The starting design is a 66-residue minibinder directed at a phage tail protein from Pseudomonas.

Target sequence: MSKADELAAKLKQKQQGRADKEASADKTIELWPVQVNELYQQIETWLTPVSEAGLGIRRNATRVFESTPSGATFNYAIDQLVLEGNHTSITFDPIARFIPGATGRIDIHAKGQEKYLLRTASDHGEGHWMIHTAPQSGRPQQEPVEFNEDNLLTVVEEGLGL

Starting design: MRRRRYRGYWYYVRPPLEIRPGKYQGYLVLIDIETGEESKVIFNIEAESEEEAFEKLLEKVEEYLR

Modelled complex:
Amino acid sequence: MSKADELAAKLKQKQQGRADKEASADKTIELWPVQVNELYQQIETWLTPVSEAGLGIRRNATRVFESTPSGATFNYAIDQLVLEGNHTSITFDPIARFIPGATGRIDIHAKGQEKYLLRTASDHGEGHWMIHTAPQSGRPQQEPVEFNEDNLLTVVEEGLGL
Amino acid sequence: MRRRRYRGYWYYVRPPLEIRPGKYQGYLVLIDIETGEESKVIFNIEAESEEEAFEKLLEKVEEYLR
Repeated sequence: MSKADELAAKLKQKQQGRADKEASADKTIELWPVQVNELYQQIETWLTPVSEAGLGIRRNATRVFESTPSGATFNYAIDQLVLEGNHTSITFDPIARFIPGATGRIDIHAKGQEKYLLRTASDHGEGHWMIHTAPQSGRPQQEPVEFNEDNLLTVVEEGLGL
Repeated sequence: MRRRRYRGYWYYVRPPLEIRPGKYQGYLVLIDIETGEESKVIFNIEAESEEEAFEKLLEKVEEYLR
């Protein structure tokens, strides 16, 4: 086998590796809105008694433009979830799928607080969400908490100023 | 948040968030003036401080909007 044959083989392998990563990223982005919608459905289910009491719940269509670490660019449609009550609102805002050390970010915008959700793959390959508090000047840093009904309802109560 | 105008869009930029030590993620929000449709352009930034990250974010936004 000549040196030229070895160089050609290396080039083909690099080209195939890049193509495989781009195809995997396409699949990843295709799944991301589905994963976000599953989270929204859980939130809506937990909020059923609150929505029956008058909390508005709606979707707001948006578009996100992001790049993978390899430099491939994507733009895609994805919904925000908007909760409206007590003369204010809370927005769950999907920011990005490609994040250092995580597999998804959703920001939670509310008056007087900034929280966010980070998704990570578990040891079993399933998605796992944690609720984080953005750093605020002059306040102690809070530890992330599990995404569950009680913690989500606390976020909503605080975000509505109740 | 202070909105600015660019070629048929309102836009604004929020302070970037440190996801991991030294790794920040920020974004530009674009709102179509006629339709109200919202878009976000995501930037990943390496920096040693929040101030440096914000400066780099604003530079990337300025370049994107050129």

All structures and binding effects described here are computed, and none has been measured.

The binder's fifth strand, which includes E38 to I42, pairs with a target strand through backbone hydrogen bonds to the target's R63 and F65. From this strand, binder K40 forms a salt bridge with target D93. The binder's third and fourth strands cover a neighboring surface: L17 lies against the target's R105, Y116 and A134, while I19, R20, K23 and Q25 meet the target loop around F98, I99 and P100.

Every change is made in the binder. Each variant is compared with the baseline, the best design up to that point.

## I42P

Binder I42, in the pairing strand, contacts the target's V64, E66, I95 and A96 and makes a backbone hydrogen bond with F65. With proline here, predicted affinity increases, and the variant becomes the baseline.

P42 keeps the V64, E66 and A96 contacts but loses I95 and, having no amide hydrogen, the bond to F65. Elsewhere, binder Y27 and K40 gain hydrogen bonds to target D107 and T62, and binder R14 now hydrogen-bonds to target H109. The compact, rigid ring may let the strand settle more favorably.

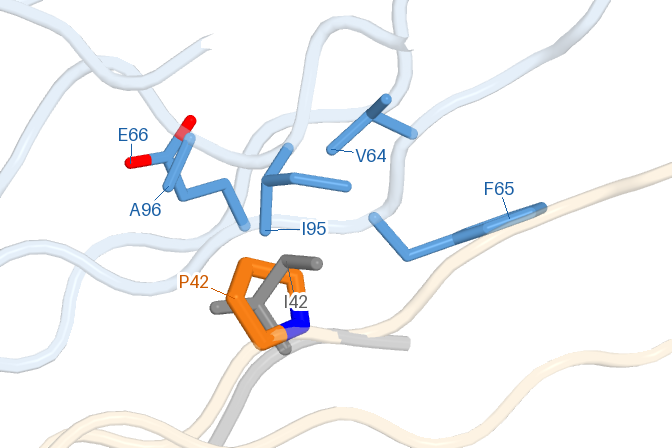
I42P beside target V64, F65, E66, I95 and A96, with the old side chain in gray, the new one in orange and target residues in blue. Each close-up shows one of several predicted models, with close polar atoms joined by dashes; the discussion ignores those that don't recur across predictions.

## E38I

Binder E38 pairs its backbone with target R63 and hydrogen-bonds to Q80, with its negative charge close to that of target D93. Isoleucine in its place is predicted to be severely damaging, and the change is dropped.

The variant has no reliable docked structure. Removing a like charge might have been expected to help, and the contacts do not explain the loss.

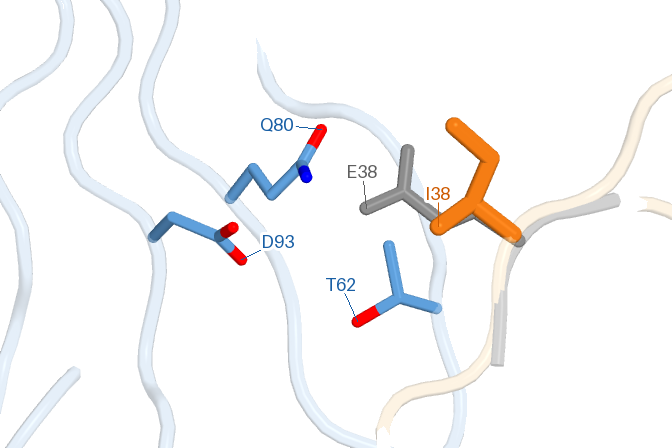
E38I laid onto the baseline's pose, with target T62, Q80 and D93.

## Y64F

Y64, in the binder's helix, only grazes target F65. Changing it to phenylalanine leaves predicted affinity essentially unchanged, so the baseline stays.

F64 makes no lasting contact with the target, suggesting that the tyrosine hydroxyl contributes little.

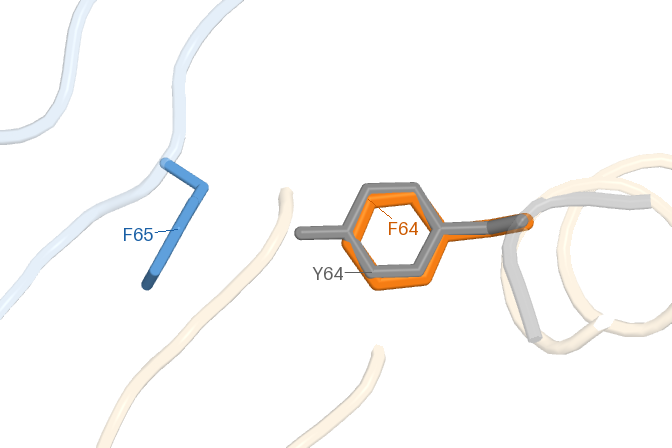
Y64F with target F65.

## L17S, R20I and P42L

This variant changes binder L17, which rests on the target's R105, Y116 and A134; R20, which touches G101; and P42, which sits against V64, E66 and A96. Predicted affinity decreases sharply, and none of the changes is kept.

No dependable binding position emerges. Serine gives up nonpolar surface at 17 and leucine may crowd the site at 42, but the separate effects cannot be distinguished.

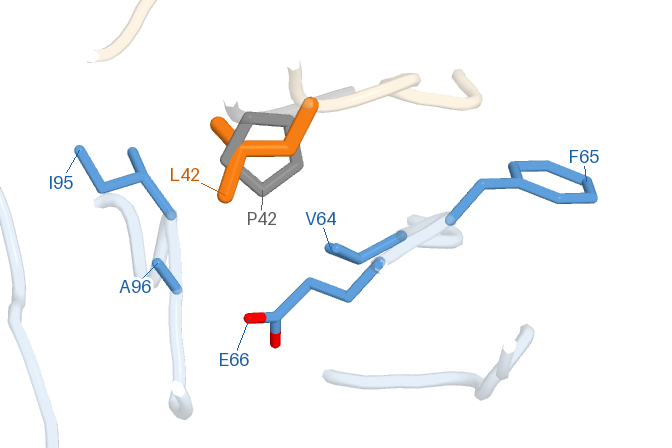
P42L with target V64, F65, E66, I95 and A96.

## E37I

Binder E37, early in the pairing strand, lies against target R63. Isoleucine is predicted to be tolerated, with no gain that would replace the baseline.

I37 only brushes target A61, and binder I19 picks up a contact with target L118. An acidic side chain next to R63 appears to be dispensable.

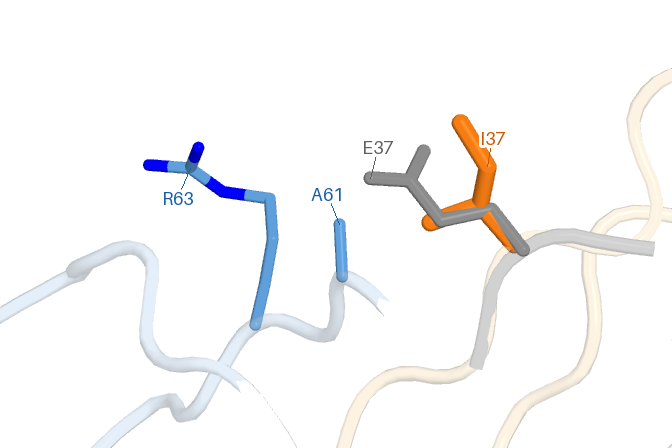
E37I with target A61 and R63.

## E18Y

E18, in the binder's third strand, has only a glancing contact with target Y116. With tyrosine here, predicted affinity is about the same, and E18 is retained.

Y18 is equally remote from Y116, and binder R20 loses its contact with target G101. Position 18 probably lies too far from the target for a larger side chain to matter.

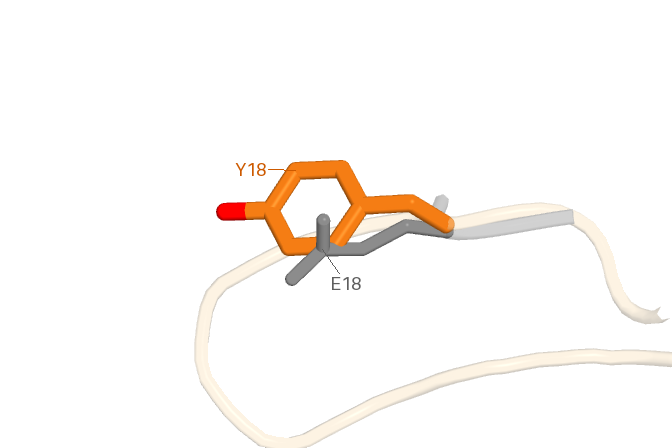
E18Y, with no target residue near enough to be drawn.

## R20Y, E38D and N44Y

In the baseline, binder R20 touches target G101, and E38 bonds to the R63 backbone and to Q80. Binder N44 hydrogen-bonds to the backbone of target F98 and contacts P100. When all three are changed, predicted affinity is lower, and the variant is set aside.

Y20 adds a hydrogen bond to the G101 backbone, but the shorter D38 no longer reaches Q80, and Y44 keeps P100 while losing the F98 bond. Binder I19 shifts from target I99 to L118, and binder K23 leaves P100. A looser hold on the target loop could contribute, although no single change can be blamed.

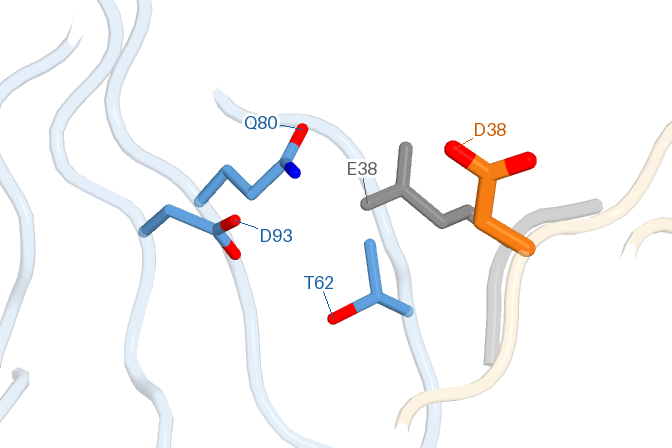
E38D with target T62, Q80 and D93.

## Q25M

Q25, in the binder's fourth strand, hydrogen-bonds to target R105 through both its backbone and its side chain. Methionine makes no appreciable difference to predicted affinity and is not adopted.

M25 keeps the backbone bond and lies against the target's A96 and I99, while binder I19 gains L118. The new nonpolar contacts plausibly offset the lost side-chain bond.

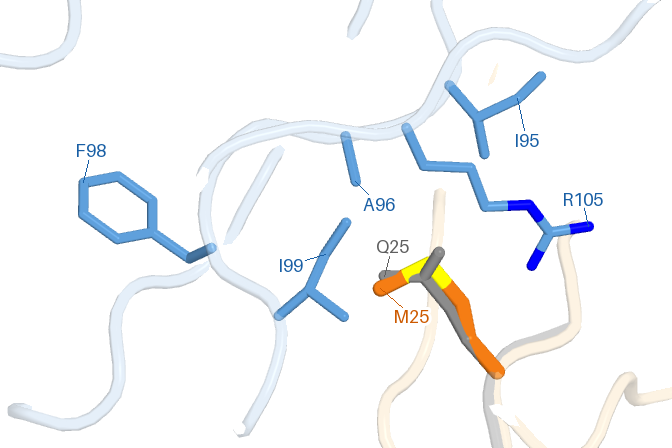
Q25M with target I95, A96, F98, I99 and R105.

## L17I

Binder L17 spans the target's R105, Y116 and A134. Its isomer isoleucine is predicted to be tolerated, and the baseline is unchanged.

I17 retains only Y116. The contacts with R105 and A134 therefore seem to add little, at least while a nonpolar side chain still covers the tyrosine.

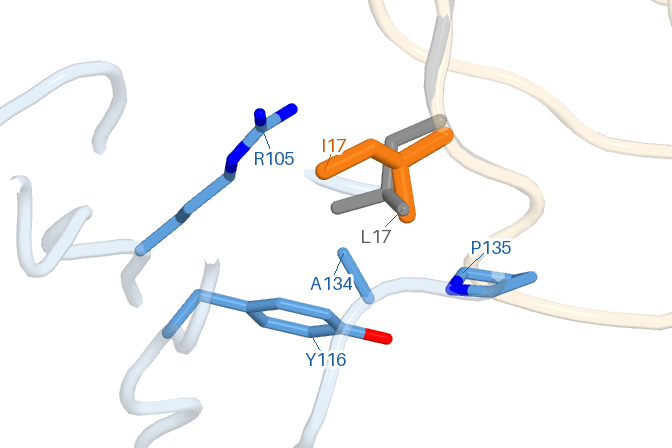
L17I with target R105, Y116, A134 and P135.

## Y6W, R14P and E38I

Y6, in the binder's first strand, has no persistent target contact, and the binder loop residue R14 hydrogen-bonds to target H109. Binder E38 still bonds to target R63 and Q80, close to D93. Together, the three changes are predicted to be advantageous, and all enter the new baseline.

Neither W6 nor P14 makes steady contact with the target. I38 keeps the backbone bond to R63 and rests against T62, giving up both the Q80 bond and the charge near D93. Binder Y27 loses its bond to target D107.

Because E38I alone is predicted to be severely damaging, its effect seems to depend on its companions. W6 or P14 may adjust the binder's own conformation so that isoleucine fits, but the contacts do not establish this, and no one change can take the credit.

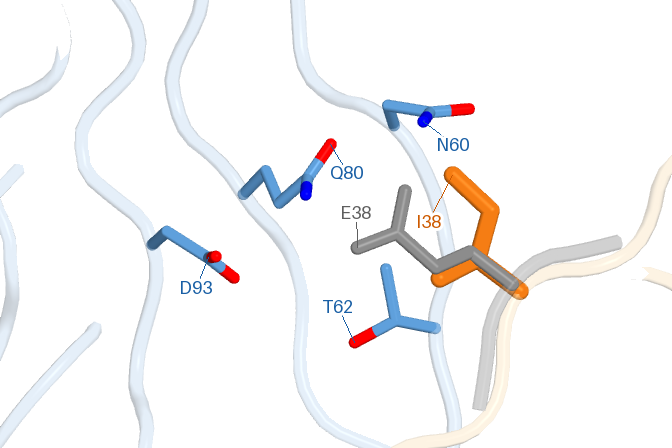
E38I with target N60, T62, Q80 and D93.

## I19L

I19, in the binder's third strand, contacts the target's I99 and L118. Predicted affinity holds steady with leucine, and the change is not carried forward.

L19 keeps I99 and exchanges L118 for Y116. This largely nonpolar patch appears to accept either branched shape.

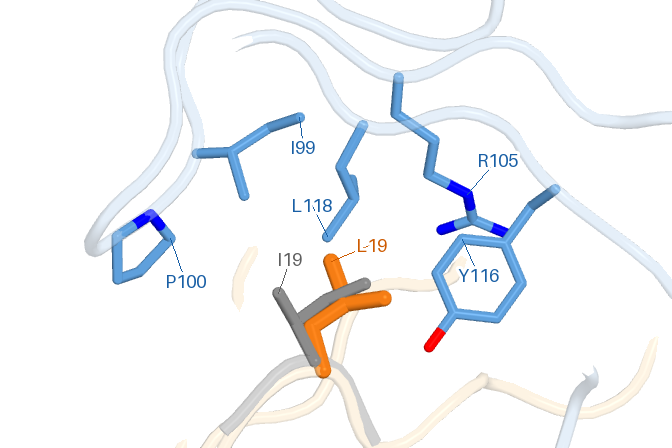
I19L with target I99, P100, R105, Y116 and L118.

## P42W

Binder P42 sits against the target's V64, E66 and A96. With tryptophan, predicted affinity is far lower, so proline remains.

The variant cannot be placed on the target with confidence. The bulky indole probably does not fit where the two strands run close together.

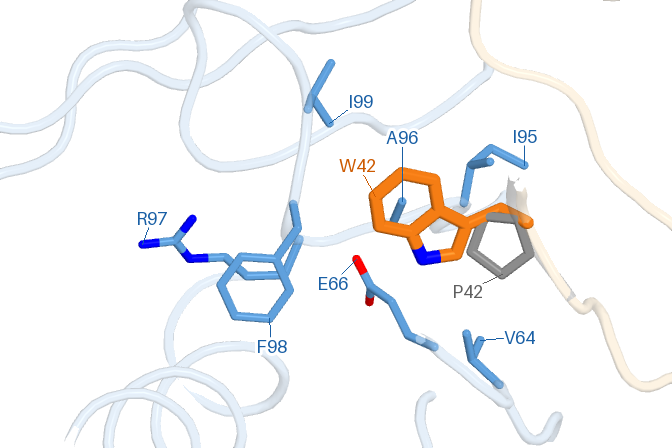
P42W laid onto the baseline's pose, with target V64, E66, I95, A96 and the neighboring R97 to I99.

## Y64W

The binder's helix residue Y64 remains at the fringe of target F65. Tryptophan here neither raises nor lowers predicted affinity appreciably, and the baseline stands.

W64 makes fuller contact with F65, without evident benefit. Together with Y64F, this suggests that the choice of aromatic ring matters little at this edge.

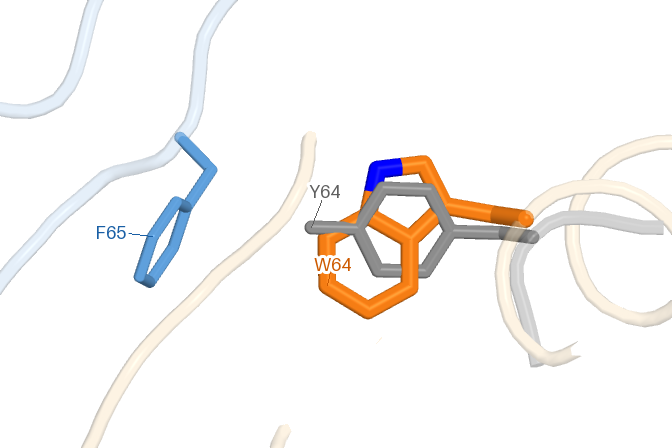
Y64W with target F65.

## K40M

Binder K40, in the middle of the pairing strand, makes backbone hydrogen bonds with the target's R63 and F65. It also bonds to T62, lies along V64, D93 and I95, and forms the salt bridge with D93. Methionine causes a large decrease in predicted affinity and is rejected.

No reliable complex is obtained. Methionine is long and flexible like lysine but has no ammonium group, so the likely cost is the loss of the side-chain interactions with D93 and T62.

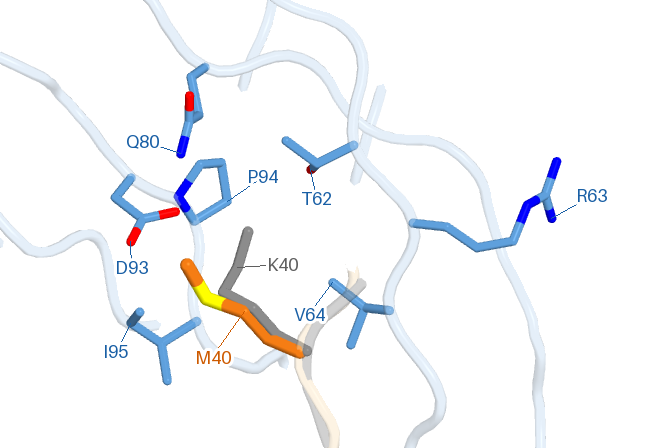
K40M laid onto the baseline's pose, with target T62, V64, D93 and I95 among the surrounding residues.

## R20L

Binder R20 now lies against target G101 and hydrogen-bonds to its backbone. The change to leucine is predicted to be tolerated but brings no advantage, so R20 stays.

L20 contacts target P100 instead, while binder N44 loses its own contact with P100. The loop seems to accept a nonpolar contact in place of the hydrogen bond.

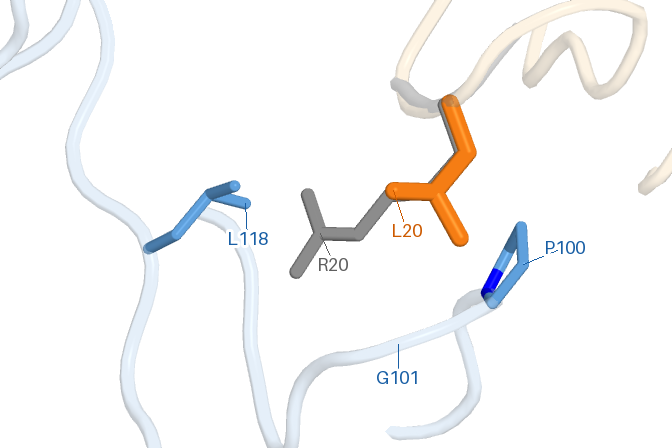
R20L with target P100, G101 and L118.

## L17T, K40R and P42L

This variant alters binder L17, over the target's R105, Y116 and A134; K40, the partner of T62 and D93; and P42, against V64, E66 and A96. Predicted affinity decreases steeply, and the baseline is retained.

The binding position is again unresolved. Arginine preserves the charge at 40 but is bulkier, and threonine offers less nonpolar surface at 17. P42L is shared with an earlier variant that fares similarly, which makes it a suspect, although it is never tested alone.

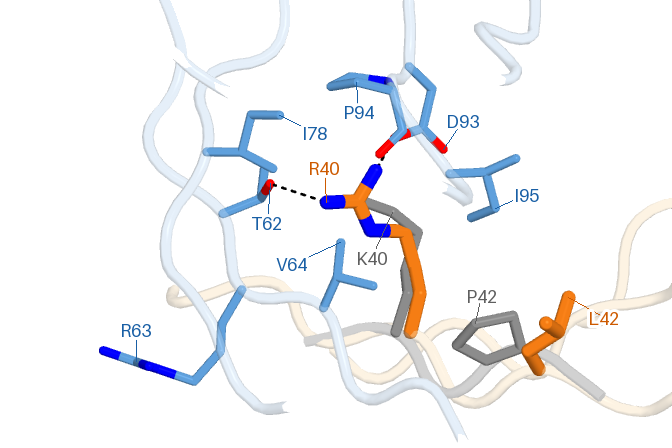
K40R and P42L with target T62, R63, V64, I78, D93, P94 and I95.

## I19L, K23I and R66Q

Binder I19 contacts the target's I99 and L118, K23 lies against P100, and the C-terminal R66 has no stable target contact. With all three changed, predicted affinity is about level with the baseline, and the variant is not kept.

L19 reaches the target's I99, R105 and Y116, I23 still meets P100, and Q66 stays free. Binder Q25 loses its bond to the target F98 backbone. The P100 contact probably needs only a hydrocarbon surface, which both lysine and isoleucine provide.

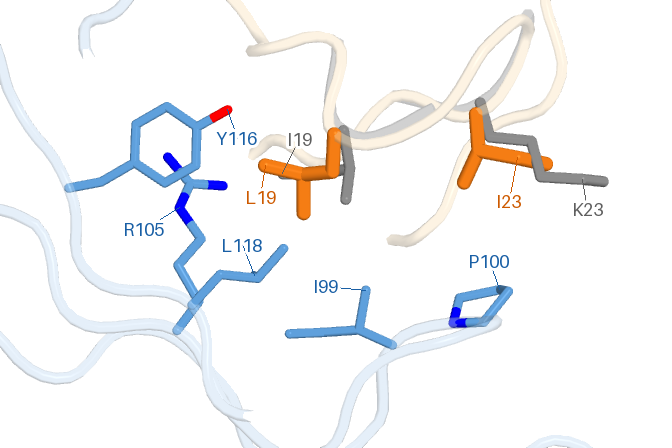
I19L and K23I with target I99, P100, R105, Y116 and L118.

## L17Y, R20T and V41Y

Here the changes fall on binder L17, against the target's R105, Y116 and A134; R20, bonded to G101; and V41, which touches F65 from the pairing strand. The combination is predicted to be tolerated, without displacing the baseline.

Y17 and Y41 keep their predecessors' partners, whereas T20 only skims target P100 and G101. Binder Y27 regains its bond to target D107. Binder K40 loses I95 but gains closer contact with T62 and a bond to the P94 backbone. Positions 17 and 41 appear to have room for aromatic rings, though gains and losses may be cancelling.

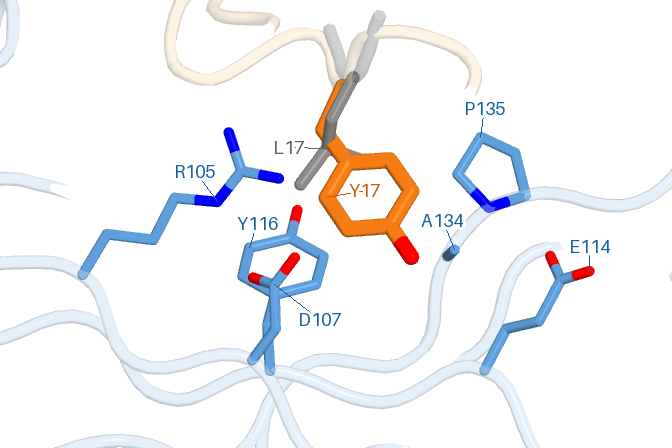
L17Y with target R105, D107, E114, Y116, A134 and P135.

## P42H

Binder P42, seated against the target's V64, E66 and A96, is changed to histidine. Predicted affinity is much lower, and proline is kept.

H42 restores the backbone hydrogen bond with target F65 and touches E66 and A96, but loses V64. As with tryptophan, a larger ring probably fits poorly, and the recovered bond does not compensate.

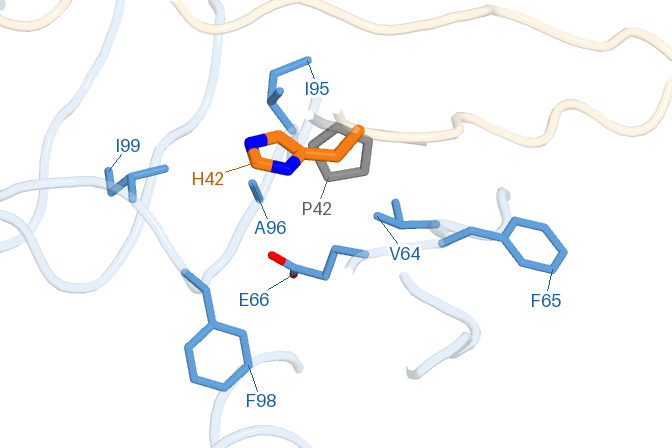
P42H with target V64, F65, E66, I95, A96, F98 and I99.

## The resulting design and what the target favors

The best design carries Y6W, R14P, E38I and I42P. Its predicted affinity is higher than that of the starting design, and its interface is modelled with confidence.

Final design: MRRRRWRGYWYYVPPPLEIRPGKYQGYLVLIDIETGEISKVPFNIEAESEEEAFEKLLEKVEEYLR

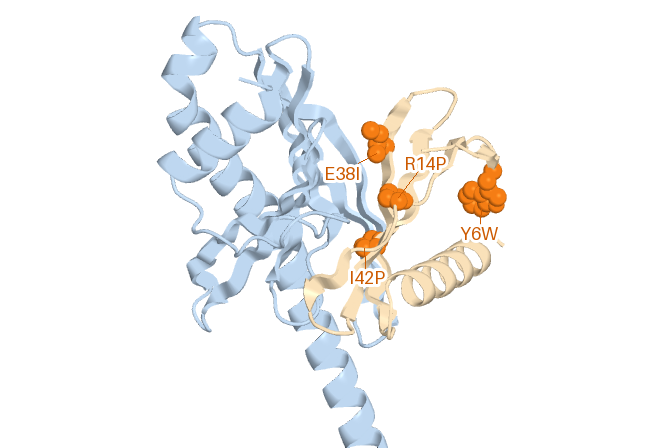
The whole final complex, with the target in pale blue, the binder in pale orange and side chains that differ from the start as orange spheres.

The predictions favor a binder strand paired with the target's R63 and F65, with positions 40 and 42 as its most demanding sites. Lysine at 40 supplies a positive charge for target D93 and a hydrogen bond to T62. Compact proline is the best residue tried at 42, against target V64, E66 and A96. Isoleucine at 38, beside target T62, is favored only in the company of Y6W and R14P.

The second contact area is more permissive. It accepts leucine, isoleucine or tyrosine at binder position 17 over target Y116, and a branched nonpolar residue at 19 against I99. Either glutamine or methionine serves at 25, near target R105. Binder positions 20 and 23 accept varied side chains along the P100 and G101 loop, where N44 also bonds to the F98 backbone. The changes tried at the peripheral positions 18, 37 and 64 yield no predicted gain.

The predictions argue against removing the charge at 40, placing tryptophan or histidine at 42, and making E38I on its own. Leucine at 42, arginine at 40, small polar residues at 17, aspartate at 38 and tyrosine at 20 or 44 also warrant caution, although each appears only within a combination predicted to be damaging.